# Antibody changes against a Roadblock/LAMTOR2 domain

A loop histidine, lying beside a largely helical surface of aromatic and charged side chains, marked the site on this target, a Roadblock/LAMTOR2 domain-containing protein from Candidatus Bathyarchaeota archaeon. The binder was an antibody Fv. All structures and binding effects here were computed, and only experiments could confirm them.

Target: MKGAKKKLAKISKICEWILAAHEKIRFAMVIDGLGNVQCLKTIGLYELPSEISSRLGDSLAVMAGSLFKDLSLYHGAFEYTIVKHARFSTVGLRLKNAFLVFVVAGEATAEFVNHVRDTLRIYGVETE

Starting antibody: VH: EVTLKESGPALVKPTQTLTLTCTFSGFSLTTGFIQVGWIRQPPGKALEWLANIYTADTKTYNPSLKNRLTISKDTSKNQVVLTMTNMDPVDTATYYCARIDPNFITVWGQGTMVTVSS VL: DIQMTQSPSSLSASVGDRVTITCLASEDINGMLAWYQQKPGKAPKLLIYAADKLQSGVPSRFSGSGSGTDYTLTISSLQPEDFATYYCQQVRGRPWTFGGGTKVEIK

Predicted complex (target, then binder):
């Protein structure tokens, strides 16, 4: 019974947990290893067209599994990336069986990523 | 040990501005993602969340009170200040400050009773 | 705003009884819920966070469960020091809101 009670770690629910983690998070999306979107949620007037959101899933799969694969043999597994644009930062974060993309108004730091990881651990989501 | 203590006036007249100070110890608001927030409880009634402030000076307010509330911090003094304008007898309550991490209230101050009357 | 409806508003029970308090959210809060204990004249104290996680230092007779909109606090064997008012709180959305409370009295 105990091992079968990973009841709170539902991939489709992660986006709400992430958006609640900090006021500056405007967008969250979780994609599985096949590139399928498992959840997508926005706050306020932040919007991405659906075709762009779909391509983010494909791009994350390539980045995590191919683009940095050779470095991962020497540096260890890919964990996350932060991309800073003028008004927003986009974070890609590897989960055990999925990838999380979230967007922050302004700057995201490694400390911000760790806050999000801590939030996920509270709800039973494995990040490694 | 983490502690928080509220200070401010016990009696406020209607229309006046309330200023409450939370002095805390055992943590800091200089780094990390800890929050300090304010919650009130009218006598015999439910708790009501008022406002939070993060280390990075991000602030959130209860929308129903947003026009009346201002939250600020002084990290050198380990203090958070709540200002509430245009007080009314219905605002009579015990006011608590609290440490929040990550998004749950982990430690409450002892509270300060504020009475609003003529 | 997310409304939290707590029941019962009060109850009386004997030492050793199993006590169950329920909290109903007006929309799915996805486990983003805490339970607090408040004794007369005192500040609230965190018991349960994330619906079912026991806060450090809280006795194991307290447990939380639930999902979606329906959440429960259980005291498996009520003790004399457990008479208090209990509150749930959602943290899914702002404004954060609390249930109306359940006063537990020891017979």
């Amino acid at each position: 019974m105990k091992g079968a009670k990973k009841k709170l770690a539902k991939i489709s629910k992660i986006c709400e947990w992430i958006l609640a983690a900090h006021e500056k998070i405007r967008f969250a999306m979780v994609i599985d290893g096949l590139g399928n979107v498992q959840c997508l949620k926005t706050i306020g007037l932040y919007e991405l067209p659906s075709e762009i959101s779909s391509r983010l899933g494909d791009s994350l799969a390539v980045m995590a599994g191919s683009l940095f694969k050779d470095l991962s043999l020497y540096h260890g597994a890919f964990e996350y990336t932060i991309v800073k644009h003028a008004r927003f930062s986009t974070v890609g974060l590897r989960l055990k069986n999925a990838f999380l993309v979230f967007v922050v108004a302004g700057e995201a730091t490694a400390e911000f990523v760790n806050h999000v990881r801590d939030t996920l651990r509270i709800y039973g989501v494995e990040t490694e | 040990e983490v502690t928080l203590k509220e200070s401010g006036p016990a009696l406020v007249k209607p229309t006046q501005t309330l200023t409450l100070t939370c002095t805390f110890s055992g943590f800091s608001l200089t780094t990390g993602f800890i929050q300090v927030g304010w919650i009130r409880q009218p006598p015999g009634k439910a708790l009501e969340w008022l406002a939070n402030i993060y280390t990075a000076d991000t602030k959130t307010y209860n929308p129903s009170l947003k026009n009346r509330l201002t939250i600020s911090k002084d990290t050198s003094k380990n203090q958070v200040v709540l200002t509430m304008t245009n007080m009314d007898p219905v605002d009579t309550a015990t006011y608590y400050c609290a440490r929040i991490d990550p998004n749950f209230i982990t430690v409450w101050g002892q509270g300060t009773m504020v009475t609003v009357s003529s | 705003d997310i409304q939290m409806t707590q029941s019962p508003s009060s109850l009386s029970a004997s030492v050793g009884d199993r006590v169950t308090i329920t909290c109903l959210a007006s929309e799915d809060i996805n486990g983003m819920l805490a339970w607090y204990q408040q004794k007369p004249g005192k500040a609230p104290k965190l018991l349960i966070y994330a619906a079912d996680k026991l806060q450090s230092g809280v006795p194991s007779r307290f447990s939380g469960s639930g999902s979606g909109t329906d959440y429960t606090l259980t005291i498996s064997s009520l003790q004399p020091e457990d008479f208090a008012t209990y509150y749930c709180q959602q943290v899914r959305g702002r404004p954060w809101t609390f249930g109306g409370g359940t006063k537990v009295e020891i017979k």

Numbering ran sequentially along each chain rather than by an antibody scheme. Each design was made from the running best, initially the starting antibody.

## Design 1: light-chain N30F

Light-chain N30, in CDR-L1, lay against target K13 and W17, hydrogen-bonding to K13's backbone and, through its own backbone, to W17. Scoring placed N30F below the running best in predicted binding. No reliable pose emerged, but losing the amide's hydrogen bond may have mattered in this background.

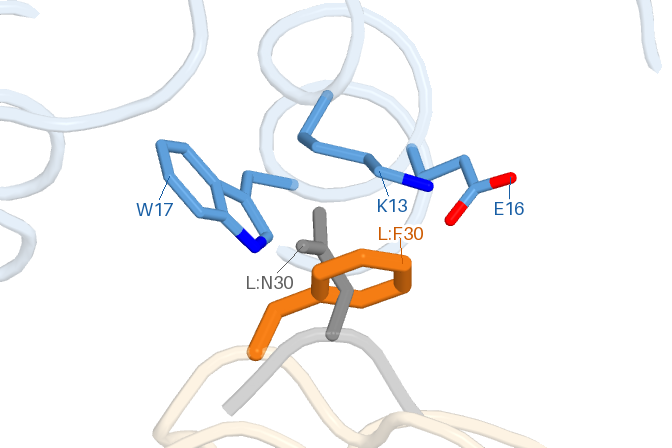
Light-chain N30F is shown with the old side chain gray, the new one orange, and target K13, E16 and W17 blue. Throughout, dashed lines are the polar contacts of just the one model drawn; the text counts only contacts that most of the models share.

## Design 2: heavy-chain Y54F/light-chain G31R

Heavy-chain Y54 (CDR-H2) rested on the target's loop histidine, H22, while light-chain G31 (CDR-L1) grazed target Y123. The computed verdict was detrimental. Without a dependable structure, the cause remained open.

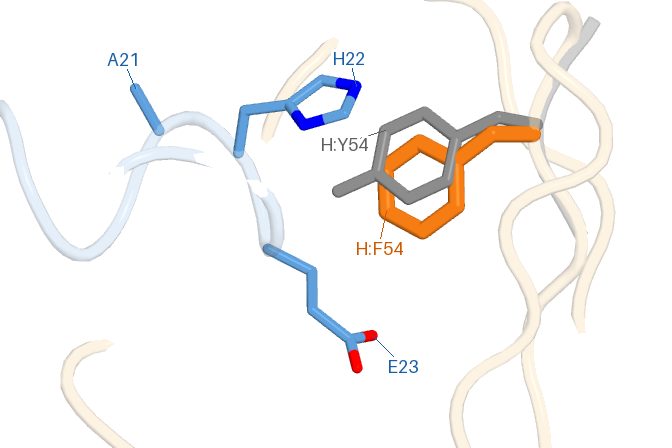
Heavy-chain Y54F is overlaid on the earlier pose beside target A21, H22 and E23.

## Design 3: heavy-chain F104L/light-chain K53Y

Heavy-chain F104 (CDR-H3) brushed target I122 and Y123, and light-chain K53 (CDR-L2) just reached I122. After these changes, predicted affinity was lower. The pose was uncertain, and such faint contacts explained little.

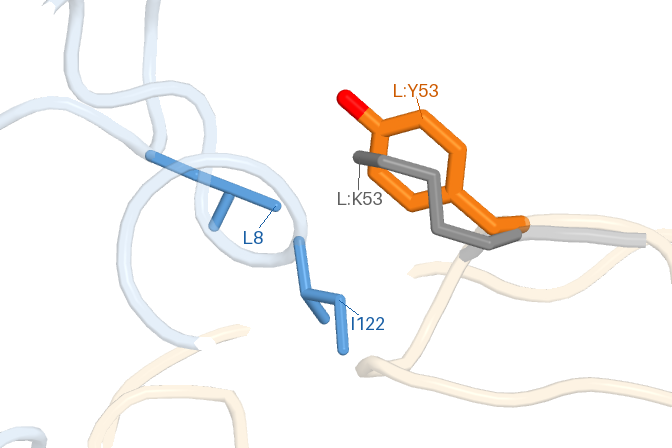
Light-chain K53Y is overlaid on the earlier pose beside target L8 and I122.

## Design 4: heavy-chain A56D

Heavy-chain A56, in CDR-H2, had no consistent contact with the target. By the model's reckoning, A56D was a far stronger binder, and it became the running best.

The aspartate hydrogen-bonded to target H22. Heavy-chain T58 also settled against H22 and heavy-chain F104 against target I122, although heavy-chain N103 lost its bond to target A20's backbone. A carboxylate can accept a hydrogen bond from a histidine ring, as alanine cannot, which probably drove the gain.

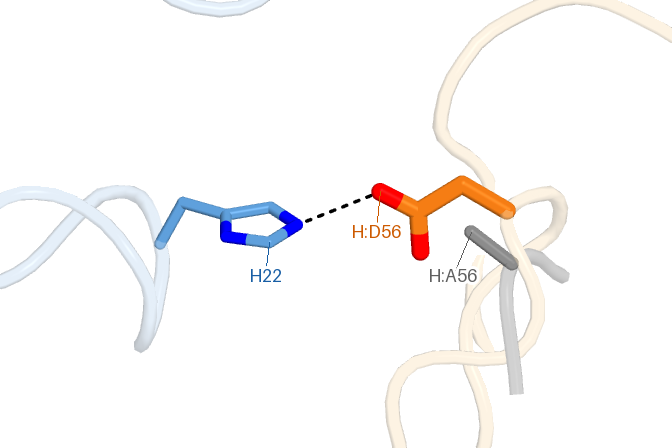
Heavy-chain A56D is shown with target H22.

## Design 5: heavy-chain N103W/light-chain A50Y

Heavy-chain N103 (CDR-H3) touched target A21 and hydrogen-bonded to its backbone, while light-chain A50 (CDR-L2) sat against target Y123. Computed scoring put the pair far below the running best. No trustworthy pose resulted, but either new aromatic may have crowded a space suited to something small.

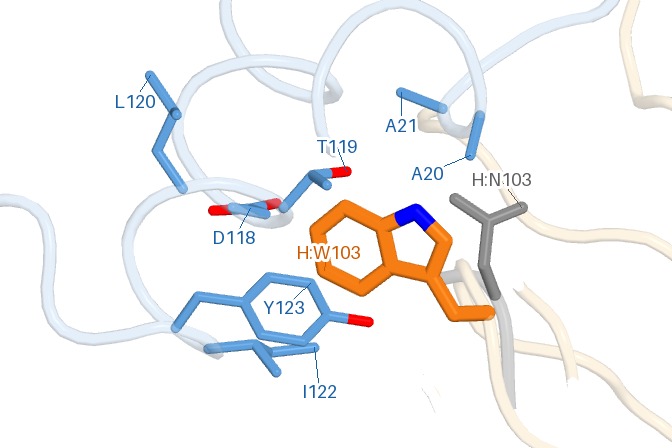
Heavy-chain N103W is overlaid on the earlier pose among target A20, A21, D118, T119, L120, I122 and Y123.

## Design 6: heavy-chain G32D/D56Y

The backbone of heavy-chain G32 (CDR-H1) hydrogen-bonded to target E111, and heavy-chain D56 to target H22. The predicted effect was strongly detrimental. The structure was unresolved, though removing H22's carboxylate partner and placing an acid near E111 were both plausible costs.

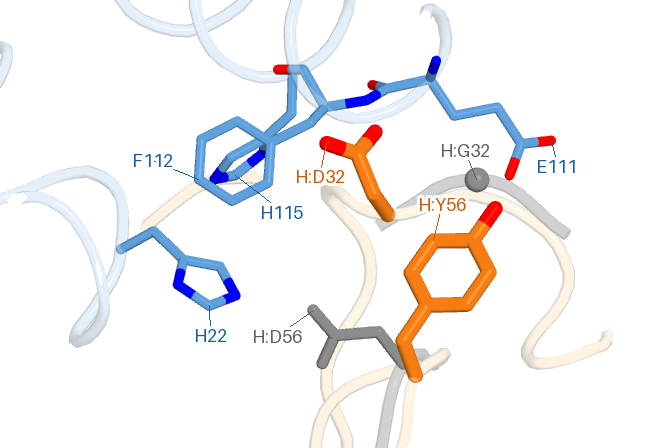
Heavy-chain G32D/D56Y is overlaid on the earlier pose with target H22, E111, F112 and H115.

## Design 7: heavy-chain T60I/light-chain Y49D

Heavy-chain T60 (CDR-H2) met target E23, and light-chain Y49, a framework residue, leaned on target I122. After the changes, modelled affinity was much lower.

The new isoleucine still met E23, but the aspartate had no lasting contact. Amid other shifts, heavy-chain N103 left target A21 for A20, and heavy-chain F104 released I122. Replacing an aromatic ring with a short acid beside hydrophobic I122 was a likely cost, though neither change was tested alone.

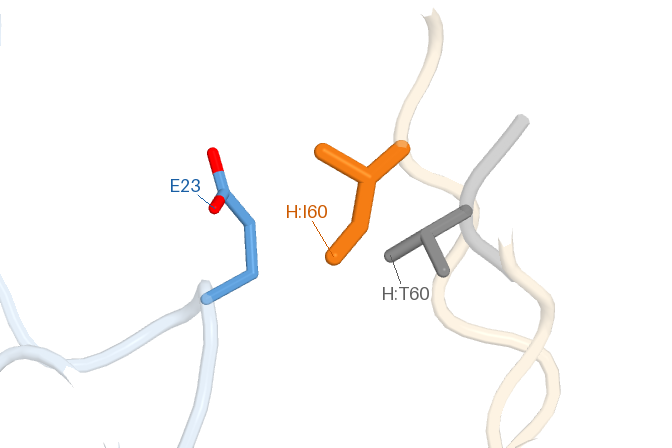
Heavy-chain T60I is shown with target E23.

## Design 8: heavy-chain G32N/light-chain M32Y

Heavy-chain G32 made its backbone bond to target E111, while light-chain M32 (CDR-L1) nestled among target E16, W17 and Y123. The model rated this variant a far weaker binder and could not place it reliably. A rigid ring may have fitted poorly where methionine could bend, or asparagine may have disturbed the heavy-chain loop.

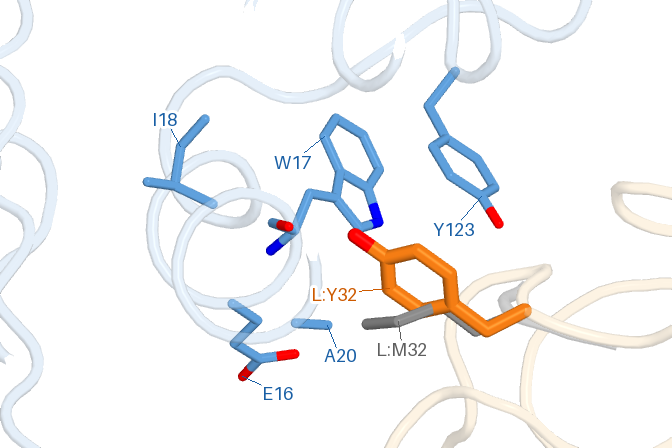
Light-chain M32Y is shown with target E16, W17, I18, A20 and Y123.

## Design 9: heavy-chain Y54W/light-chain G31E

Heavy-chain Y54 rested on target H22, and light-chain G31 scarcely reached target Y123. Scoring placed the pair above the running best in predicted binding, and both changes were carried forward.

The tryptophan covered target A21, H22 and H115 and hydrogen-bonded to E23. The glutamate formed a salt bridge with target K13, while light-chain N30 gave up K13 and met target E16. The broader ring, the complementary charge or both may have helped. Either fitted design 2, which had offered a smaller ring and a like charge.

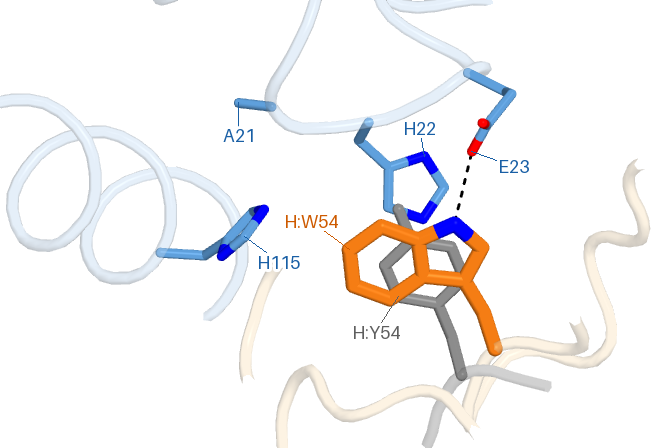
Heavy-chain Y54W is shown with target A21, H22, E23 and H115.

## Design 10: light-chain M32L/R92H

Light-chain M32 contacted target E16, W17 and Y123, and light-chain R92 (CDR-L3) formed a salt bridge with E16. The calculation judged the changes detrimental. Leucine kept W17 and Y123 but exchanged E16 for target A20, while histidine offered E16 only a hydrogen bond. Histidine is shorter than arginine and mostly neutral, so the lost charge pairing was a likely contributor.

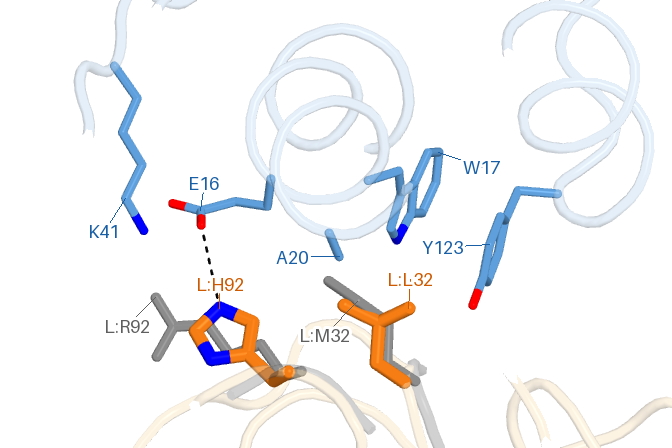
Light-chain M32L/R92H is shown with target E16, W17, A20, K41 and Y123.

## Design 11: heavy-chain T31K

Heavy-chain T31, in CDR-H1, skimmed target E111. After T31K, expected affinity was about the same, and the change was not kept. Lysine also only skimmed E111, suggesting that an opposite charge added little unless positioned to pair.

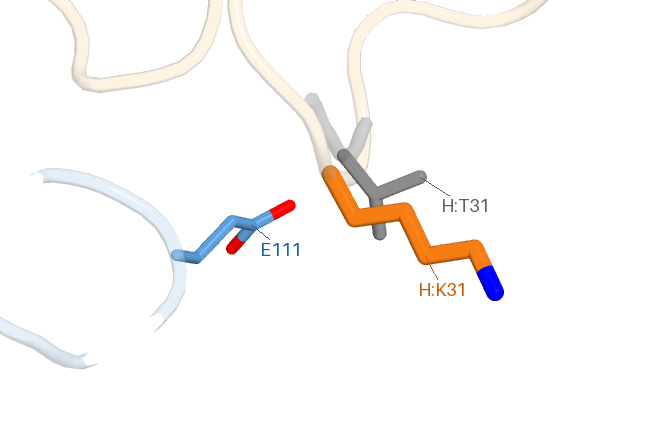
Heavy-chain T31K is shown with target E111.

## Design 12: heavy-chain G32P/light-chain N30D

Heavy-chain G32 bonded through its backbone to target E111, as light-chain N30 did to target W17 while touching E16. By the model's reckoning, the variant bound about as well as the running best, which stayed in place.

Proline, lacking a backbone NH, traded the E111 bond for packing. Aspartate kept the W17 bond but brought a like charge near E16. The effects may have been small or offsetting.

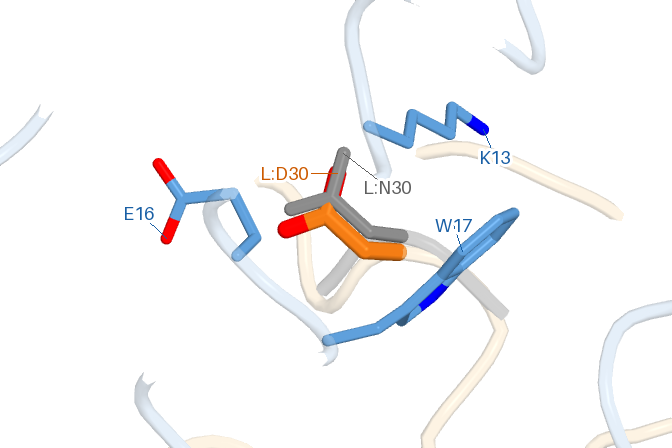
Light-chain N30D is shown with target K13, E16 and W17.

## Design 13: light-chain A50E/R92N

Light-chain A50 abutted target Y123, and light-chain R92 paired with target E16. The prediction placed this variant far below the running best. No credible pose was available, but pressing a charge against an aromatic ring and surrendering the salt bridge could each have hurt.

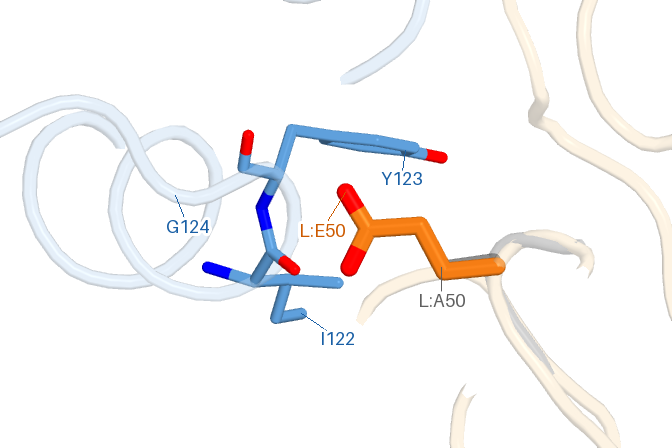
Light-chain A50E is overlaid on the earlier pose beside target I122, Y123 and G124.

## Design 14: heavy-chain F33L/light-chain V91T

Heavy-chain F33 (CDR-H1) sat among target H22, E111, F112 and H115, while light-chain V91 (CDR-L3) grazed target A20. The computed verdict was inconsequential, and neither change was retained. Threonine remained peripheral, leucine lost only E111, and heavy-chain P102 slipped off H115. A smaller hydrophobic side chain apparently sufficed here.

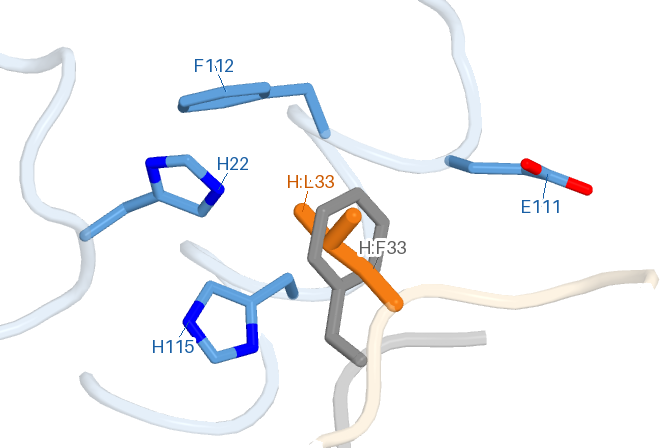
Heavy-chain F33L is shown with target H22, E111, F112 and H115.

## Design 15: heavy-chain T60Q/light-chain R94W

Heavy-chain T60 touched target E23, with which light-chain R94 (CDR-L3) formed a salt bridge. After the changes, predicted affinity was lower. Glutamine kept the contact and heavy-chain T58 joined it, but the new tryptophan found no stable partner, and heavy-chain W54 lost its bond to E23. That acid probably needed polar partners more than extra packing.

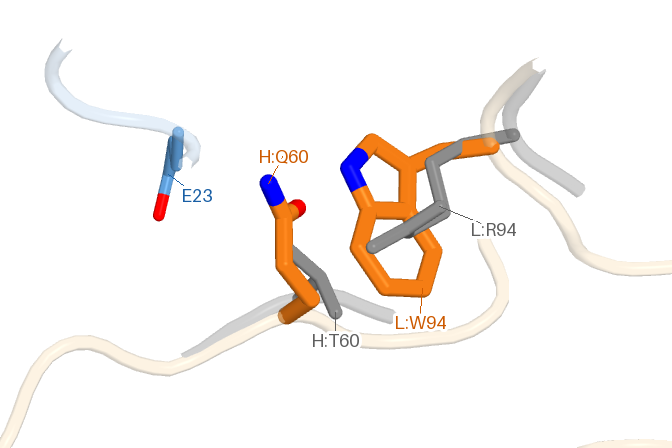
Heavy-chain T60Q/light-chain R94W is shown with target E23.

## Design 16: light-chain E31D

Light-chain E31 lay along target K13 in a salt bridge. The model considered E31D about as good a binder as the running best, so glutamate stayed. Aspartate preserved the bridge while packing against target Y123 instead, suggesting that charge mattered more than length.

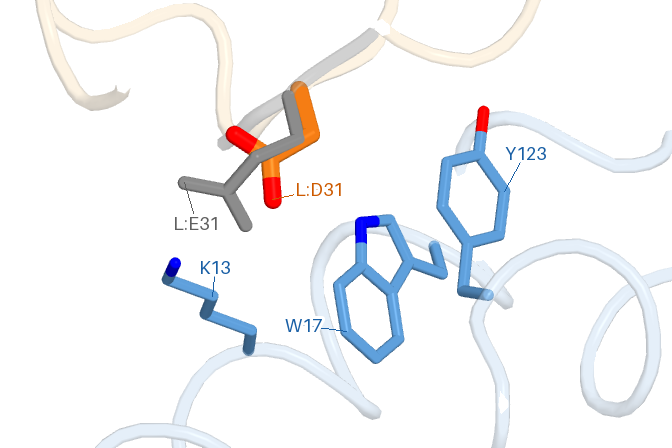
Light-chain E31D is shown with target K13, W17 and Y123.

## Design 17: heavy-chain P102H/light-chain N30F

Heavy-chain P102 (CDR-H3) rested on target H115 and I122. Light-chain N30 touched target E16 and bonded through its backbone to W17. Scoring placed the pair above the running best in predicted binding, and both changes were kept.

Histidine retained proline's contacts, reached target D118 and hydrogen-bonded to T119. Phenylalanine lay against target K13 and E16 and preserved the W17 bond. Meanwhile, heavy-chain N103 lost target A21, and light-chain M32 lost E16.

N30F alone had fared worse in design 1, but asparagine's bond to K13 had since disappeared, perhaps making it cheaper to replace. Alternatively, the histidine may have outweighed a continuing penalty.

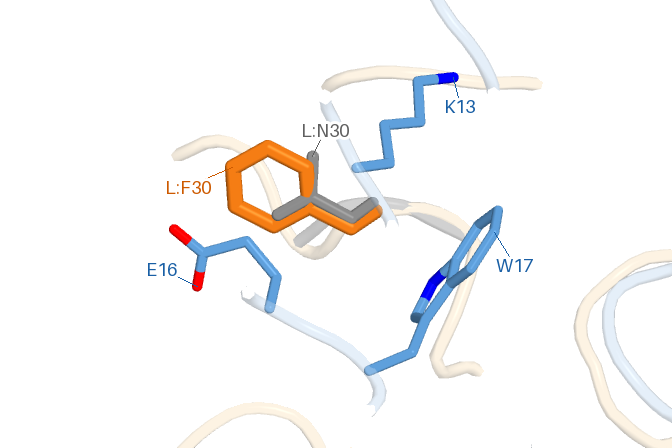
Light-chain N30F is shown with target K13, E16 and W17.

## What the target wanted

Design 17 was the overall best, predicted to bind far better than the start. It carried heavy-chain Y54W/A56D/P102H and light-chain N30F/G31E.

Its sequence: VH: EVTLKESGPALVKPTQTLTLTCTFSGFSLTTGFIQVGWIRQPPGKALEWLANIWTDDTKTYNPSLKNRLTISKDTSKNQVVLTMTNMDPVDTATYYCARIDHNFITVWGQGTMVTVSS VL: DIQMTQSPSSLSASVGDRVTITCLASEDIFEMLAWYQQKPGKAPKLLIYAADKLQSGVPSRFSGSGSGTDYTLTISSLQPEDFATYYCQQVRGRPWTFGGGTKVEIK

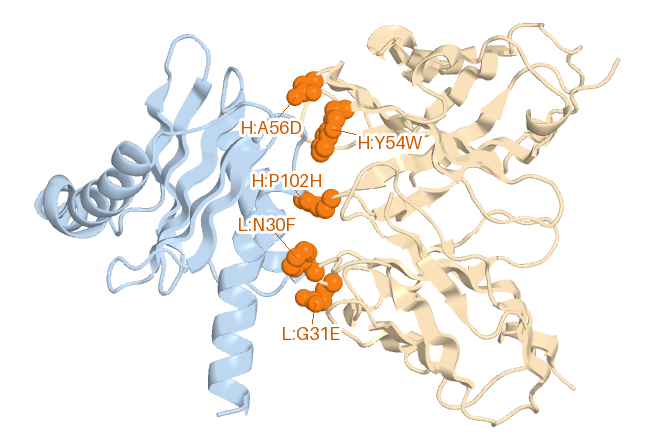
The final complex is shown with the target pale blue, the antibody pale orange, and side chains differing from the start as orange spheres.

Around target H22, the predictions favored aspartate at heavy-chain 56, the only gain isolated to one change, alongside a broad aromatic at heavy-chain 54 and a hydrophobic residue at heavy-chain 33. They also favored complementary charges: an acid at light-chain 31 for target K13, and arginines at light-chain 92 and 94 for target E16 and E23. Heavy-chain H102 and light-chain F30 were favored as a pair.

Target W17, I122 and Y123 appeared to suit flexible methionine at light-chain 32, an aromatic at light-chain 49 and a small residue at light-chain 50, while the backbone at target A20 and A21 suited the compact amide of heavy-chain N103. On evidence from paired changes, the predictions argued against adding bulk at light-chain 32 or 50 or heavy-chain 103, putting acids against target I122 and Y123, and giving up the salt bridges.